The binder covers a surface on a HicB family antitoxin from Lachnospiraceae, part of a type II toxin-antitoxin system. Here an exposed strand lies beside a helical face that is acidic at one end and more hydrophobic further along.

Target sequence: MEKGNCYIYPAILTYEPQQEISVVFPDLNCATSGVDEKDAINSARELLECVLCGLKADNEDIPKPTNISDIKLKSNEKAVLIDFKC

The binder is a nanobody of 121 residues, numbered sequentially rather than by an antibody scheme.

Starting sequence: QVQLVESGGGLVQAGGSLRLSCTASGYIDKILRMAWYRQAPGKERELVAAIRSSGDTEYADSVKGRFTISRDNTKNTVSLQMDSLKPEDTAVYYCNARIFSRRTRRANDFWGQGTQVTVSS

The two are predicted to dock like this:
């Protein structure tokens, strides 16, 4: 097992006035939110860990991550790379 | 529906100790993280301590070495042992749980009502 068995997935953060920041993982069909950007990123990391650990525990295939440069973003969206086991 | 119930707040002299407890109840698939936040009047709510399902912990710099977070996964309970309390620790303390639902495939934050901690000099 390589020491760099690291999983990195893009998450899409969506910013709306007077709302929490929405977070979606397009490759994993899951979502969370945060009250600010720091919280949103922390929530995304926790969600990524949970979903990936669940896939491994169930012996399911882990979807390959989309290249962040291939994600089309709206003006109110930001793509962020989120890691697990790195 | 998920409910978080806090206990253990109160009035204590500087240098004293308190132990906060919080239990999550209701329909719960998986708790990813439990945490304590606090908010003093006129200030923003800040993270005090967090514990993940892995057992990994995080502390605000201002409480390191004085506060200890612990979790009992069998009872969905998180505790905060607060030692060497200072007047600047006076705040409302809120329990937070981040819970993933398999049905919605969403992780949401749930919050308790808050419990007052007052540290007199």
């Amino acid at each position: 097992m390589e020491k760099g068995n690291c999983y990195i997935y893009p998450a899409i953060l969506t910013y709306e006035p007077q709302q929490e920041i929405s977070v979606v993982f397009p490759d994993l069909n899951c979502a969370t939110s945060g009250v600010d950007e720091k919280d949103a990123i922390n929530s995304a990391r926790e969600l990524l860990e949970c979903v990936l650990c669940g896939l491994k525990a169930d012996n399911e295939d882990i979807p390959k991550p989309t290249n962040i440069s291939d994600i089309k973003l709206k003006s109110n969206e930001k793509a962020v790379l989120i890691d697990f086991k790195c | 529906q998920v409910q978080l119930v806090e206990s253990g707040g109160g009035l204590v002299q500087a240098g004293g100790s308190l132990r906060l407890s919080c239990t999550a109840s209701g329909y719960i698939d998986k708790i990813l993280r439990m945490a304590w936040y606090r908010q003093a009047p006129g200030k923003e709510r800040e993270l005090v301590a967090a514990i993940r399902s892995s057992g990994d912990t995080e502390y605000a710099d201002s409480v390191k070495g004085r506060f200890t977070i612990s979790r009992d996964n069998t009872k969905n309970t998180v505790s905060l042992q607060m030692d060497s309390l200072k007047p600047e620790d006076t705040a409302v303390y809120y329990c937070n749980a981040r819970i993933f639902s398999r049905r919605t495939r969403r992780a949401n934050d749930f919050w308790g009502q808050g419990t007052q901690v007052t540290v007199s000099s």

Each mutant is made from the running best and compared with it, and every replacement is in the nanobody. All structures and binding effects are computed, not measured, and may be mistaken.

## Mutant 1: Ser54Arg and Arg98Thr

According to the structural model, Ser54Arg with Arg98Thr greatly decreases binding. In CDR3, Arg98 forms a salt bridge with target Asp39 and a hydrogen bond to target Ser43, and the short threonine keeps neither. In CDR2, Ser54 has no lasting contact, and its replacement only grazes target Arg45 and Glu49. The lost salt bridge is a likely cause, though the pair is not separated.

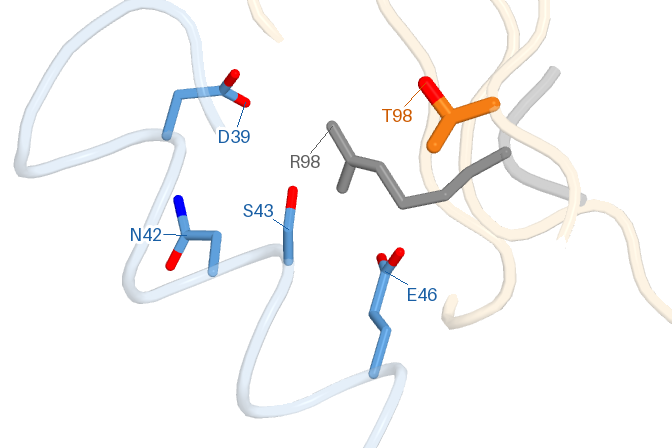
Arg98Thr near target Asp39, Ser43 and Glu46, with the old side chain gray, the new one orange and target residues blue. The close-ups each come from a single predicted structure, whose polar contacts are dashed; a bond that most other predictions lack is treated as absent in the text.

## Mutant 2: Arg98Leu and Arg106Ile

For Arg98Leu with Arg106Ile, predicted binding is lower. Leu98 still rests against target Ser43 but cannot form a salt bridge or side-chain hydrogen bond. Ile106, also in CDR3, lies against target Ala31 as the arginine does. The binder's Arg33 now pairs with target Asp39 and its Leu32 reaches target Leu47, which may soften the loss.

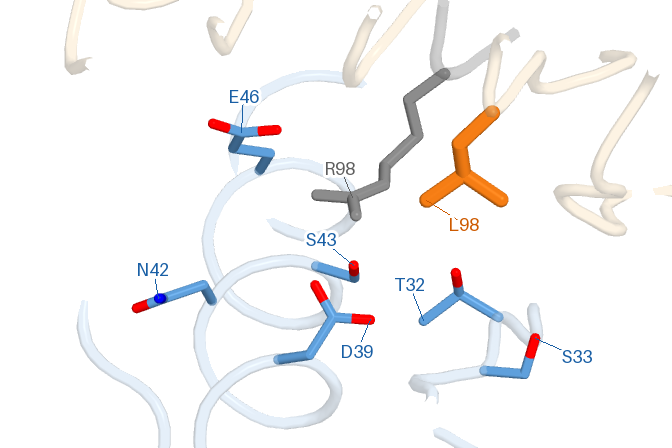
Arg98Leu with target Asp39, Asn42, Ser43 and Glu46.

## Mutant 3: Phe100Arg and Arg105Leu

The Phe100Arg, Arg105Leu variant is expected to lose much of its affinity, and the model cannot place it reliably. Both positions are in CDR3. Phe100 normally covers target Leu47, Cys50 and Val51, a hydrophobic patch ill suited to a charge. Arg105 hydrogen-bonds to the backbone of target Leu28 and Asn29, which a leucine side chain cannot do. Either replacement could be responsible.

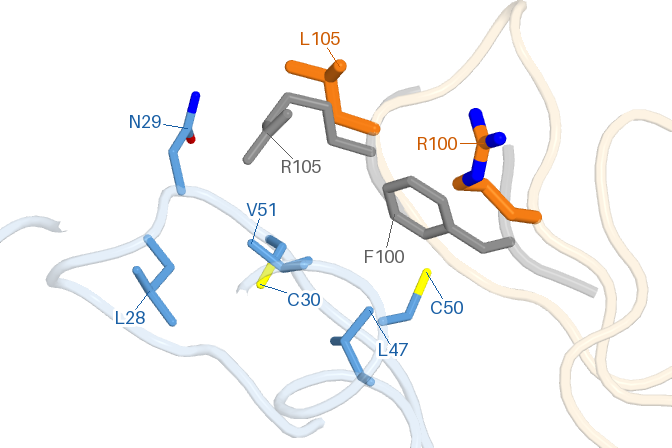
Phe100Arg and Arg105Leu laid onto the earlier design's pose, near target Leu28, Asn29, Leu47, Cys50 and Val51.

## Mutant 4: Lys30Ser

In the model, Lys30Ser leaves binding about the same. Lys30 in CDR1 leans on target Cys50, whereas the shorter serine only brushes it, so this contact seems to contribute little. The starting design remains the running best.

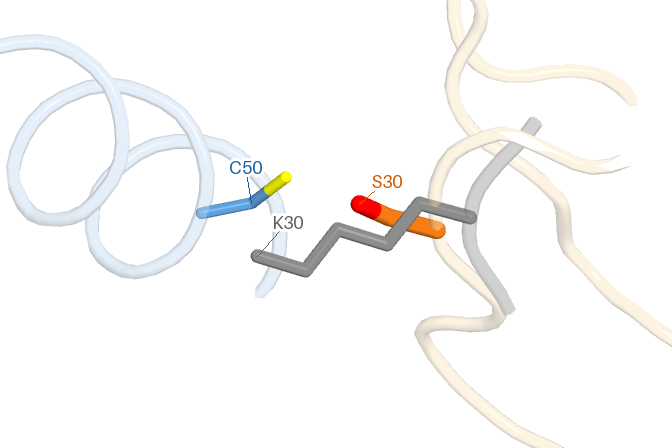
Lys30Ser beside target Cys50.

## Mutant 5: Arg98Ile

For Arg98Ile, computed binding is far lower. No dependable arrangement of the complex emerges, so the new contacts are unknown. Isoleucine cannot reproduce the polar bonds to target Asp39 and Ser43, and because it is the only replacement, this mutant shows that position 98 matters in its own right.

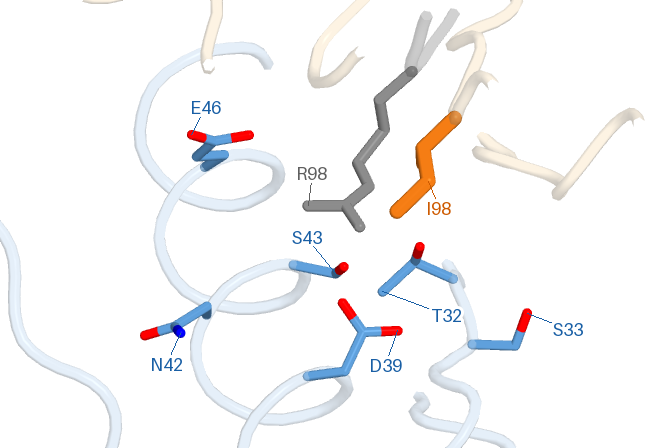
Arg98Ile with target Thr32, Asp39, Ser43 and Glu46.

## Mutant 6: Leu32Arg

The Leu32Arg variant is predicted to lose a great deal of affinity. Leu32 in CDR1 sits against target Glu46 and Cys50. An arginine might seem a natural partner for the glutamate, yet the model finds no trustworthy fit. Perhaps the long, charged side chain has too little room here.

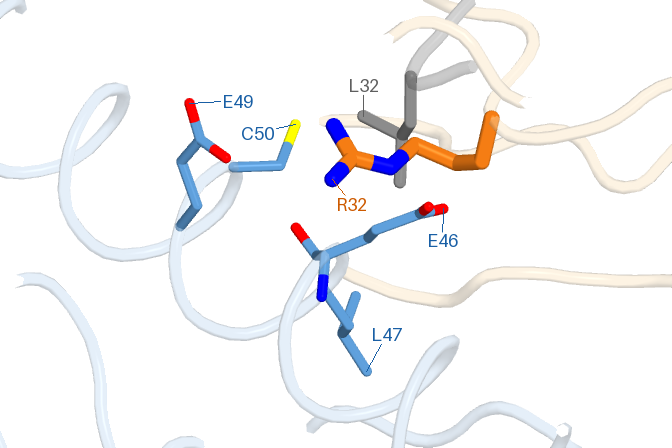
Leu32Arg near target Glu46, Leu47, Glu49 and Cys50.

## Mutant 7: Arg98Leu and Arg105Tyr

According to the structural model, Arg98Leu with Arg105Tyr sharply decreases binding. Leu98 gives up the salt bridge and only skims target Thr32 and Ser43. Tyr105 keeps the contact with target Cys30 and the main-chain hydrogen bond to target Ala31, but loses the bonds to the Leu28 and Asn29 backbone. The binder's Leu32 gains a contact with target Leu47, evidently too little to compensate.

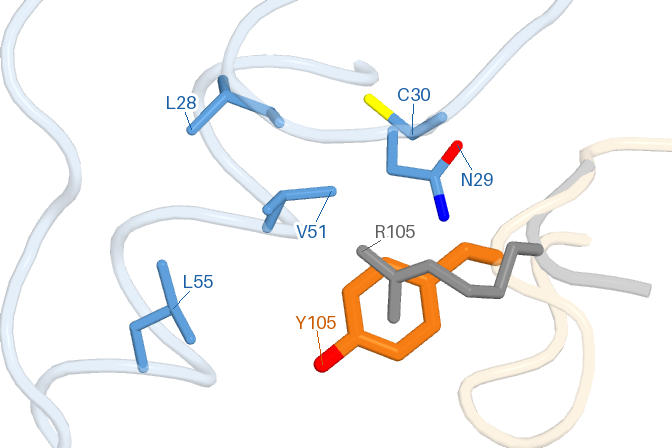
Arg105Tyr with target Leu28, Asn29 and Cys30.

## Mutant 8: Leu32Asn and Ser54Ala

For Leu32Asn with Ser54Ala, predicted binding is higher. Asn32 stays against target Glu46 and lets go of Cys50, while position 54 remains out of steady contact. The binder's Arg33 gains a salt bridge with target Asp39, and its Arg105 loses the bond to target Asn29. A compact polar residue may suit the neighboring glutamate, but neither replacement can be credited alone. Both enter the running best.

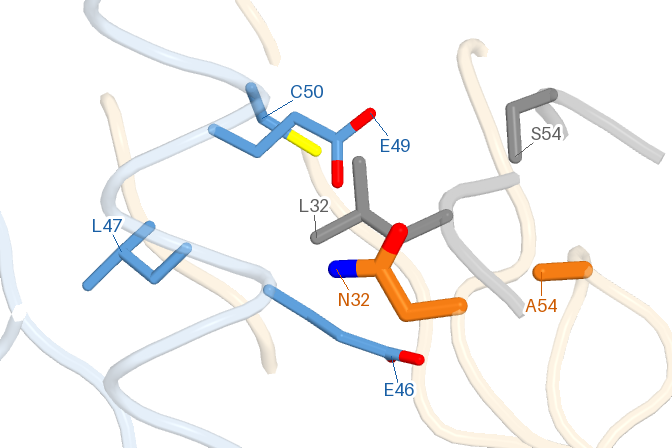
Leu32Asn and Ser54Ala, with target Glu46, Leu47, Glu49 and Cys50.

## Mutant 9: Asn108Asp

The Asn108Asp variant is expected to gain affinity. Neither side chain at this CDR3 position holds a contact with the target, so the contacts do not explain the gain. An effect on the shape of this arginine-rich loop is conceivable. Asp108 is carried forward.

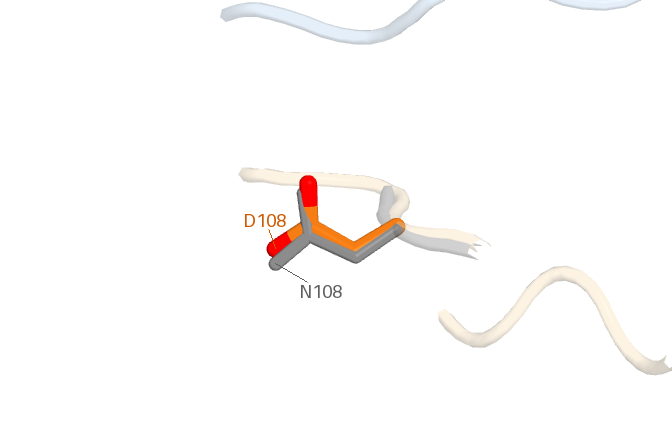
Asn108Asp, with no target residue close enough to be drawn.

## Mutant 10: Asn32Leu and Arg105Tyr

In the model, Asn32Leu with Arg105Tyr greatly decreases binding. The restored leucine touches target Glu46, as the asparagine does. Tyr105 again keeps its contacts with target Cys30 and Ala31 but lacks the hydrogen bond to the Leu28 backbone. That missing bond is a suspect, although undoing the replacement at position 32 may also contribute.

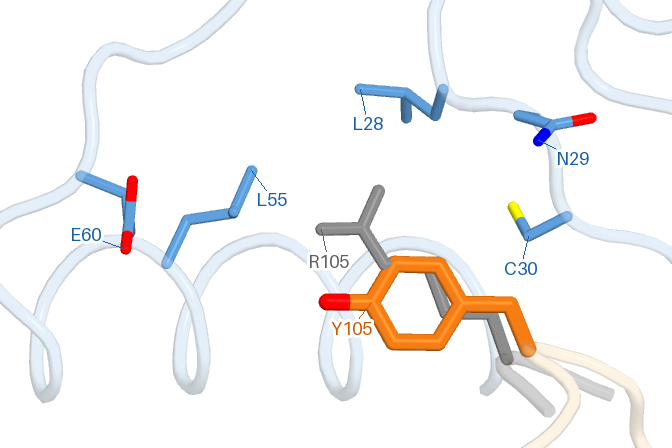
Arg105Tyr near target Leu28, Asn29, Cys30 and Leu55.

## Mutant 11: Arg33Leu

For Arg33Leu, computed binding is higher. This CDR1 replacement trades a salt bridge with target Asp39 for a glancing touch, and the binder's Arg98 stops resting on target Ser43. These losses do not explain a gain. One possibility is that leucine relieves a crowding of positive charge around Asp39, which Arg98 already engages. Leu33 joins the running best.

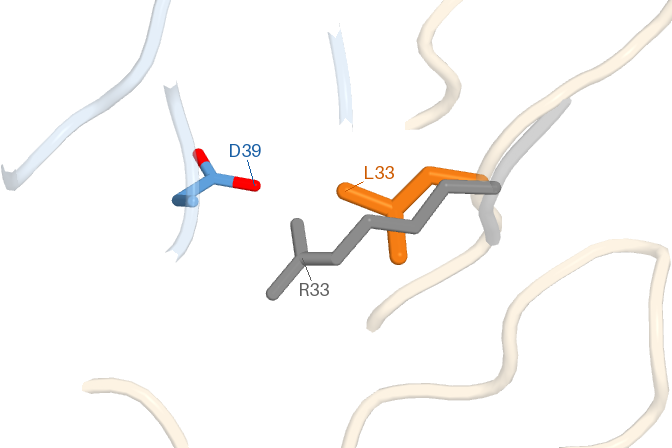
Arg33Leu beside target Asp39.

## Mutant 12: Asp109His

The Asp109His variant is predicted to lose much of its affinity. Asp109 in CDR3 lies near the like charge of target Glu20, so removing it looks attractive. The histidine, however, only brushes target Glu20, Ser33 and Asp39. The binder's Arg98 gains bonds to target Ser43 and Glu46, while its Arg52 loses the salt bridge it makes with Asp39 in the running best. The aspartate may help to position the nearby arginines.

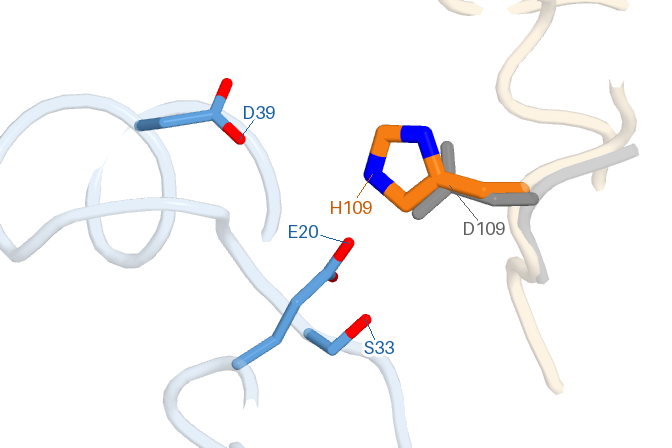
Asp109His with target Glu20, Ser33 and Asp39.

## Mutant 13: Arg105Ile

According to the structural model, Arg105Ile strongly decreases binding. Isoleucine preserves the contact with target Cys30 and the main-chain bond to Ala31, but not the hydrogen bond to the Leu28 backbone. This isolates position 105, and suggests that arginine's long reach and hydrogen-bond donors supply something that leucine, tyrosine and isoleucine do not.

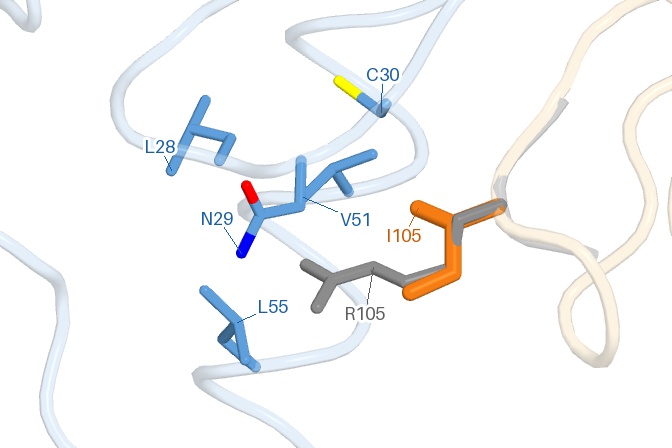
Arg105Ile near target Leu28, Asn29 and Cys30.

## Mutant 14: Leu33Phe

For Leu33Phe, predicted binding is much lower. Where leucine grazes target Asp39, phenylalanine grazes target Glu46. The binder's Lys30 gains a salt bridge with target Glu49 and its Arg98 regains Ser43, but Arg52 again loses Asp39. The bulky ring may disturb the surrounding side chains, so hydrophobicity alone is apparently not enough here.

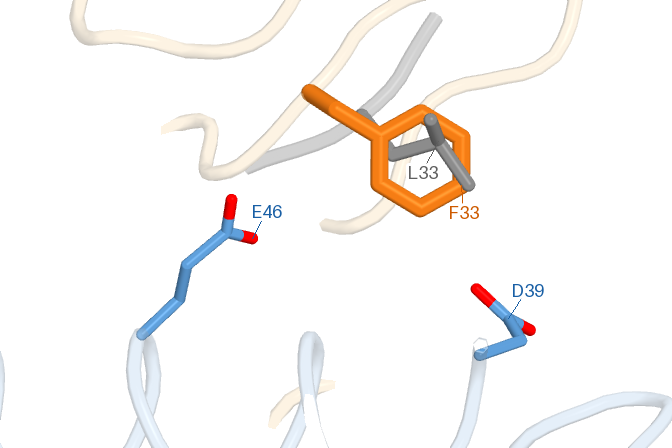
Leu33Phe with target Asp39 and Glu46.

## Mutant 15: Arg52Thr

The Arg52Thr variant is expected to lose a large part of its affinity. Arg52 in CDR2 forms salt bridges with target Asp39 and Glu46 and lies against Asn42 and Glu46. Threonine, short and neutral, just reaches Glu46, and the binder's Arg98 settles against target Ser43. The acidic face seems to need a long, positive side chain here.

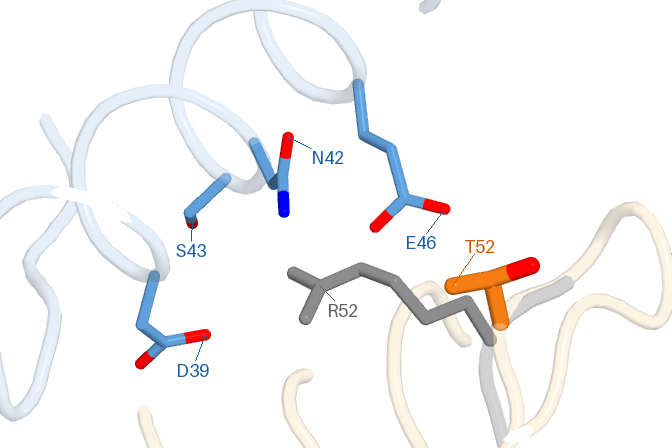
Arg52Thr with target Asp39, Asn42, Ser43 and Glu46.

## Mutant 16: Asp109Arg

In the model, Asp109Arg decreases binding. Arginine turns the like-charge approach to target Glu20 into a salt bridge. The binder's Arg98 also recovers its hydrogen bond to target Ser43, and Arg105 its bond to target Asn29. These gains do not account for the outcome. As with histidine, the cost may lie within the binder, whose positively charged CDR3 loses a balancing negative charge.

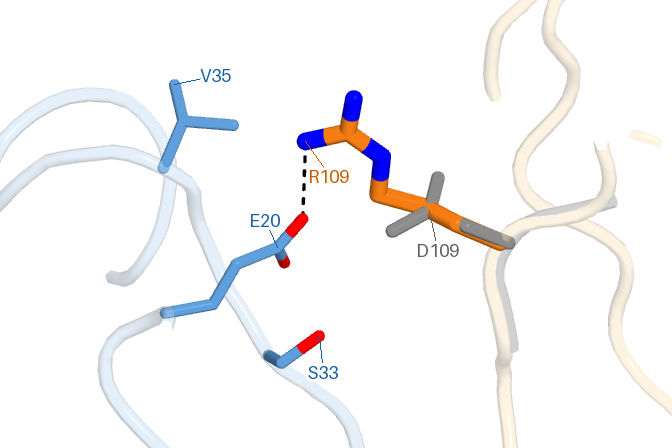
Asp109Arg near target Glu20, Ser33 and Val35.

## Mutant 17: Phe100Met

For Phe100Met, computed binding is far lower. Methionine still touches target Leu47 and Cys50 but loses Val51. Although hydrophobic, its slim, flexible chain probably covers the patch less completely than a broad, rigid ring.

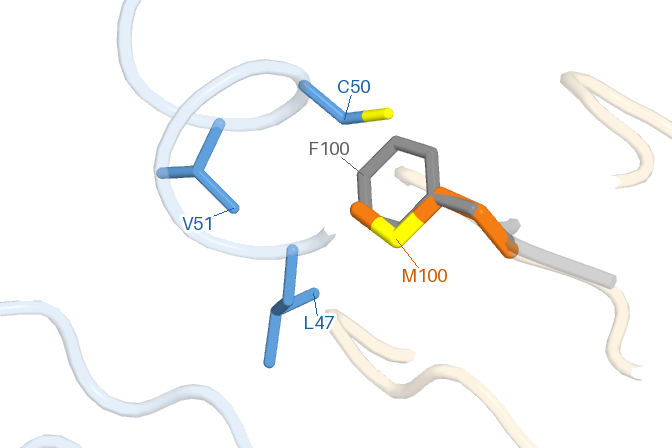
Phe100Met against target Leu47, Cys50 and Val51.

## What this target wants from a binder

The overall best is mutant 11, which carries Leu32Asn, Arg33Leu, Ser54Ala and Asn108Asp. It is predicted to bind far better than the starting design, and its interface is modelled with confidence.

Final sequence: QVQLVESGGGLVQAGGSLRLSCTASGYIDKINLMAWYRQAPGKERELVAAIRSAGDTEYADSVKGRFTISRDNTKNTVSLQMDSLKPEDTAVYYCNARIFSRRTRRADDFWGQGTQVTVSS

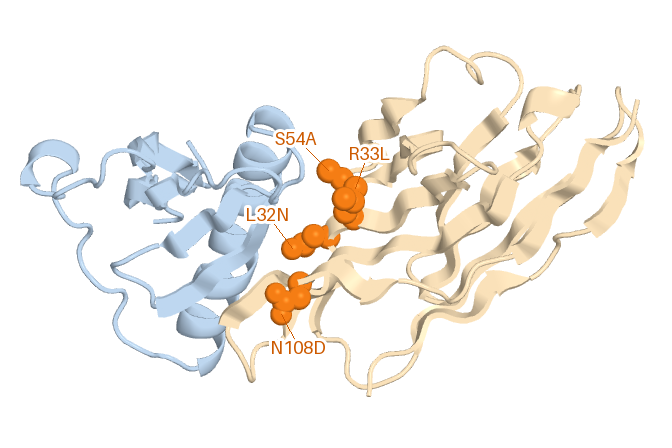
The final complex, with the target pale blue, the binder pale orange and the side chains that differ from the start as orange spheres.

On the acidic helical face, the predictions favor long, positive side chains: binder Arg52 for target Asp39 and Glu46, and Arg98 for Asp39. On the hydrophobic patch of target Leu47, Cys50 and Val51, they favor the aromatic ring of Phe100. Along the target's strand, the main chain of binder residues 105 and 107 pairs with Ala31, and Arg105 reaches the Leu28 backbone. Binder Arg102 also forms a salt bridge with target Asp58, though its contribution is untested.

Around these anchors, the predictions favor moderate size in CDR1, with leucine at 33 and asparagine at 32, the latter adopted together with Ala54. They also favor aspartates at 108 and 109, while position 30 tolerates serine.

The changes they disfavor are neutral replacements for Arg52, Arg98 or Arg105, methionine at 100, arginine at 32, phenylalanine at 33, and histidine or arginine at 109. An extra salt bridge is no guarantee of better predicted binding, so the designs favored here preserve the anchors and adjust the residues around them.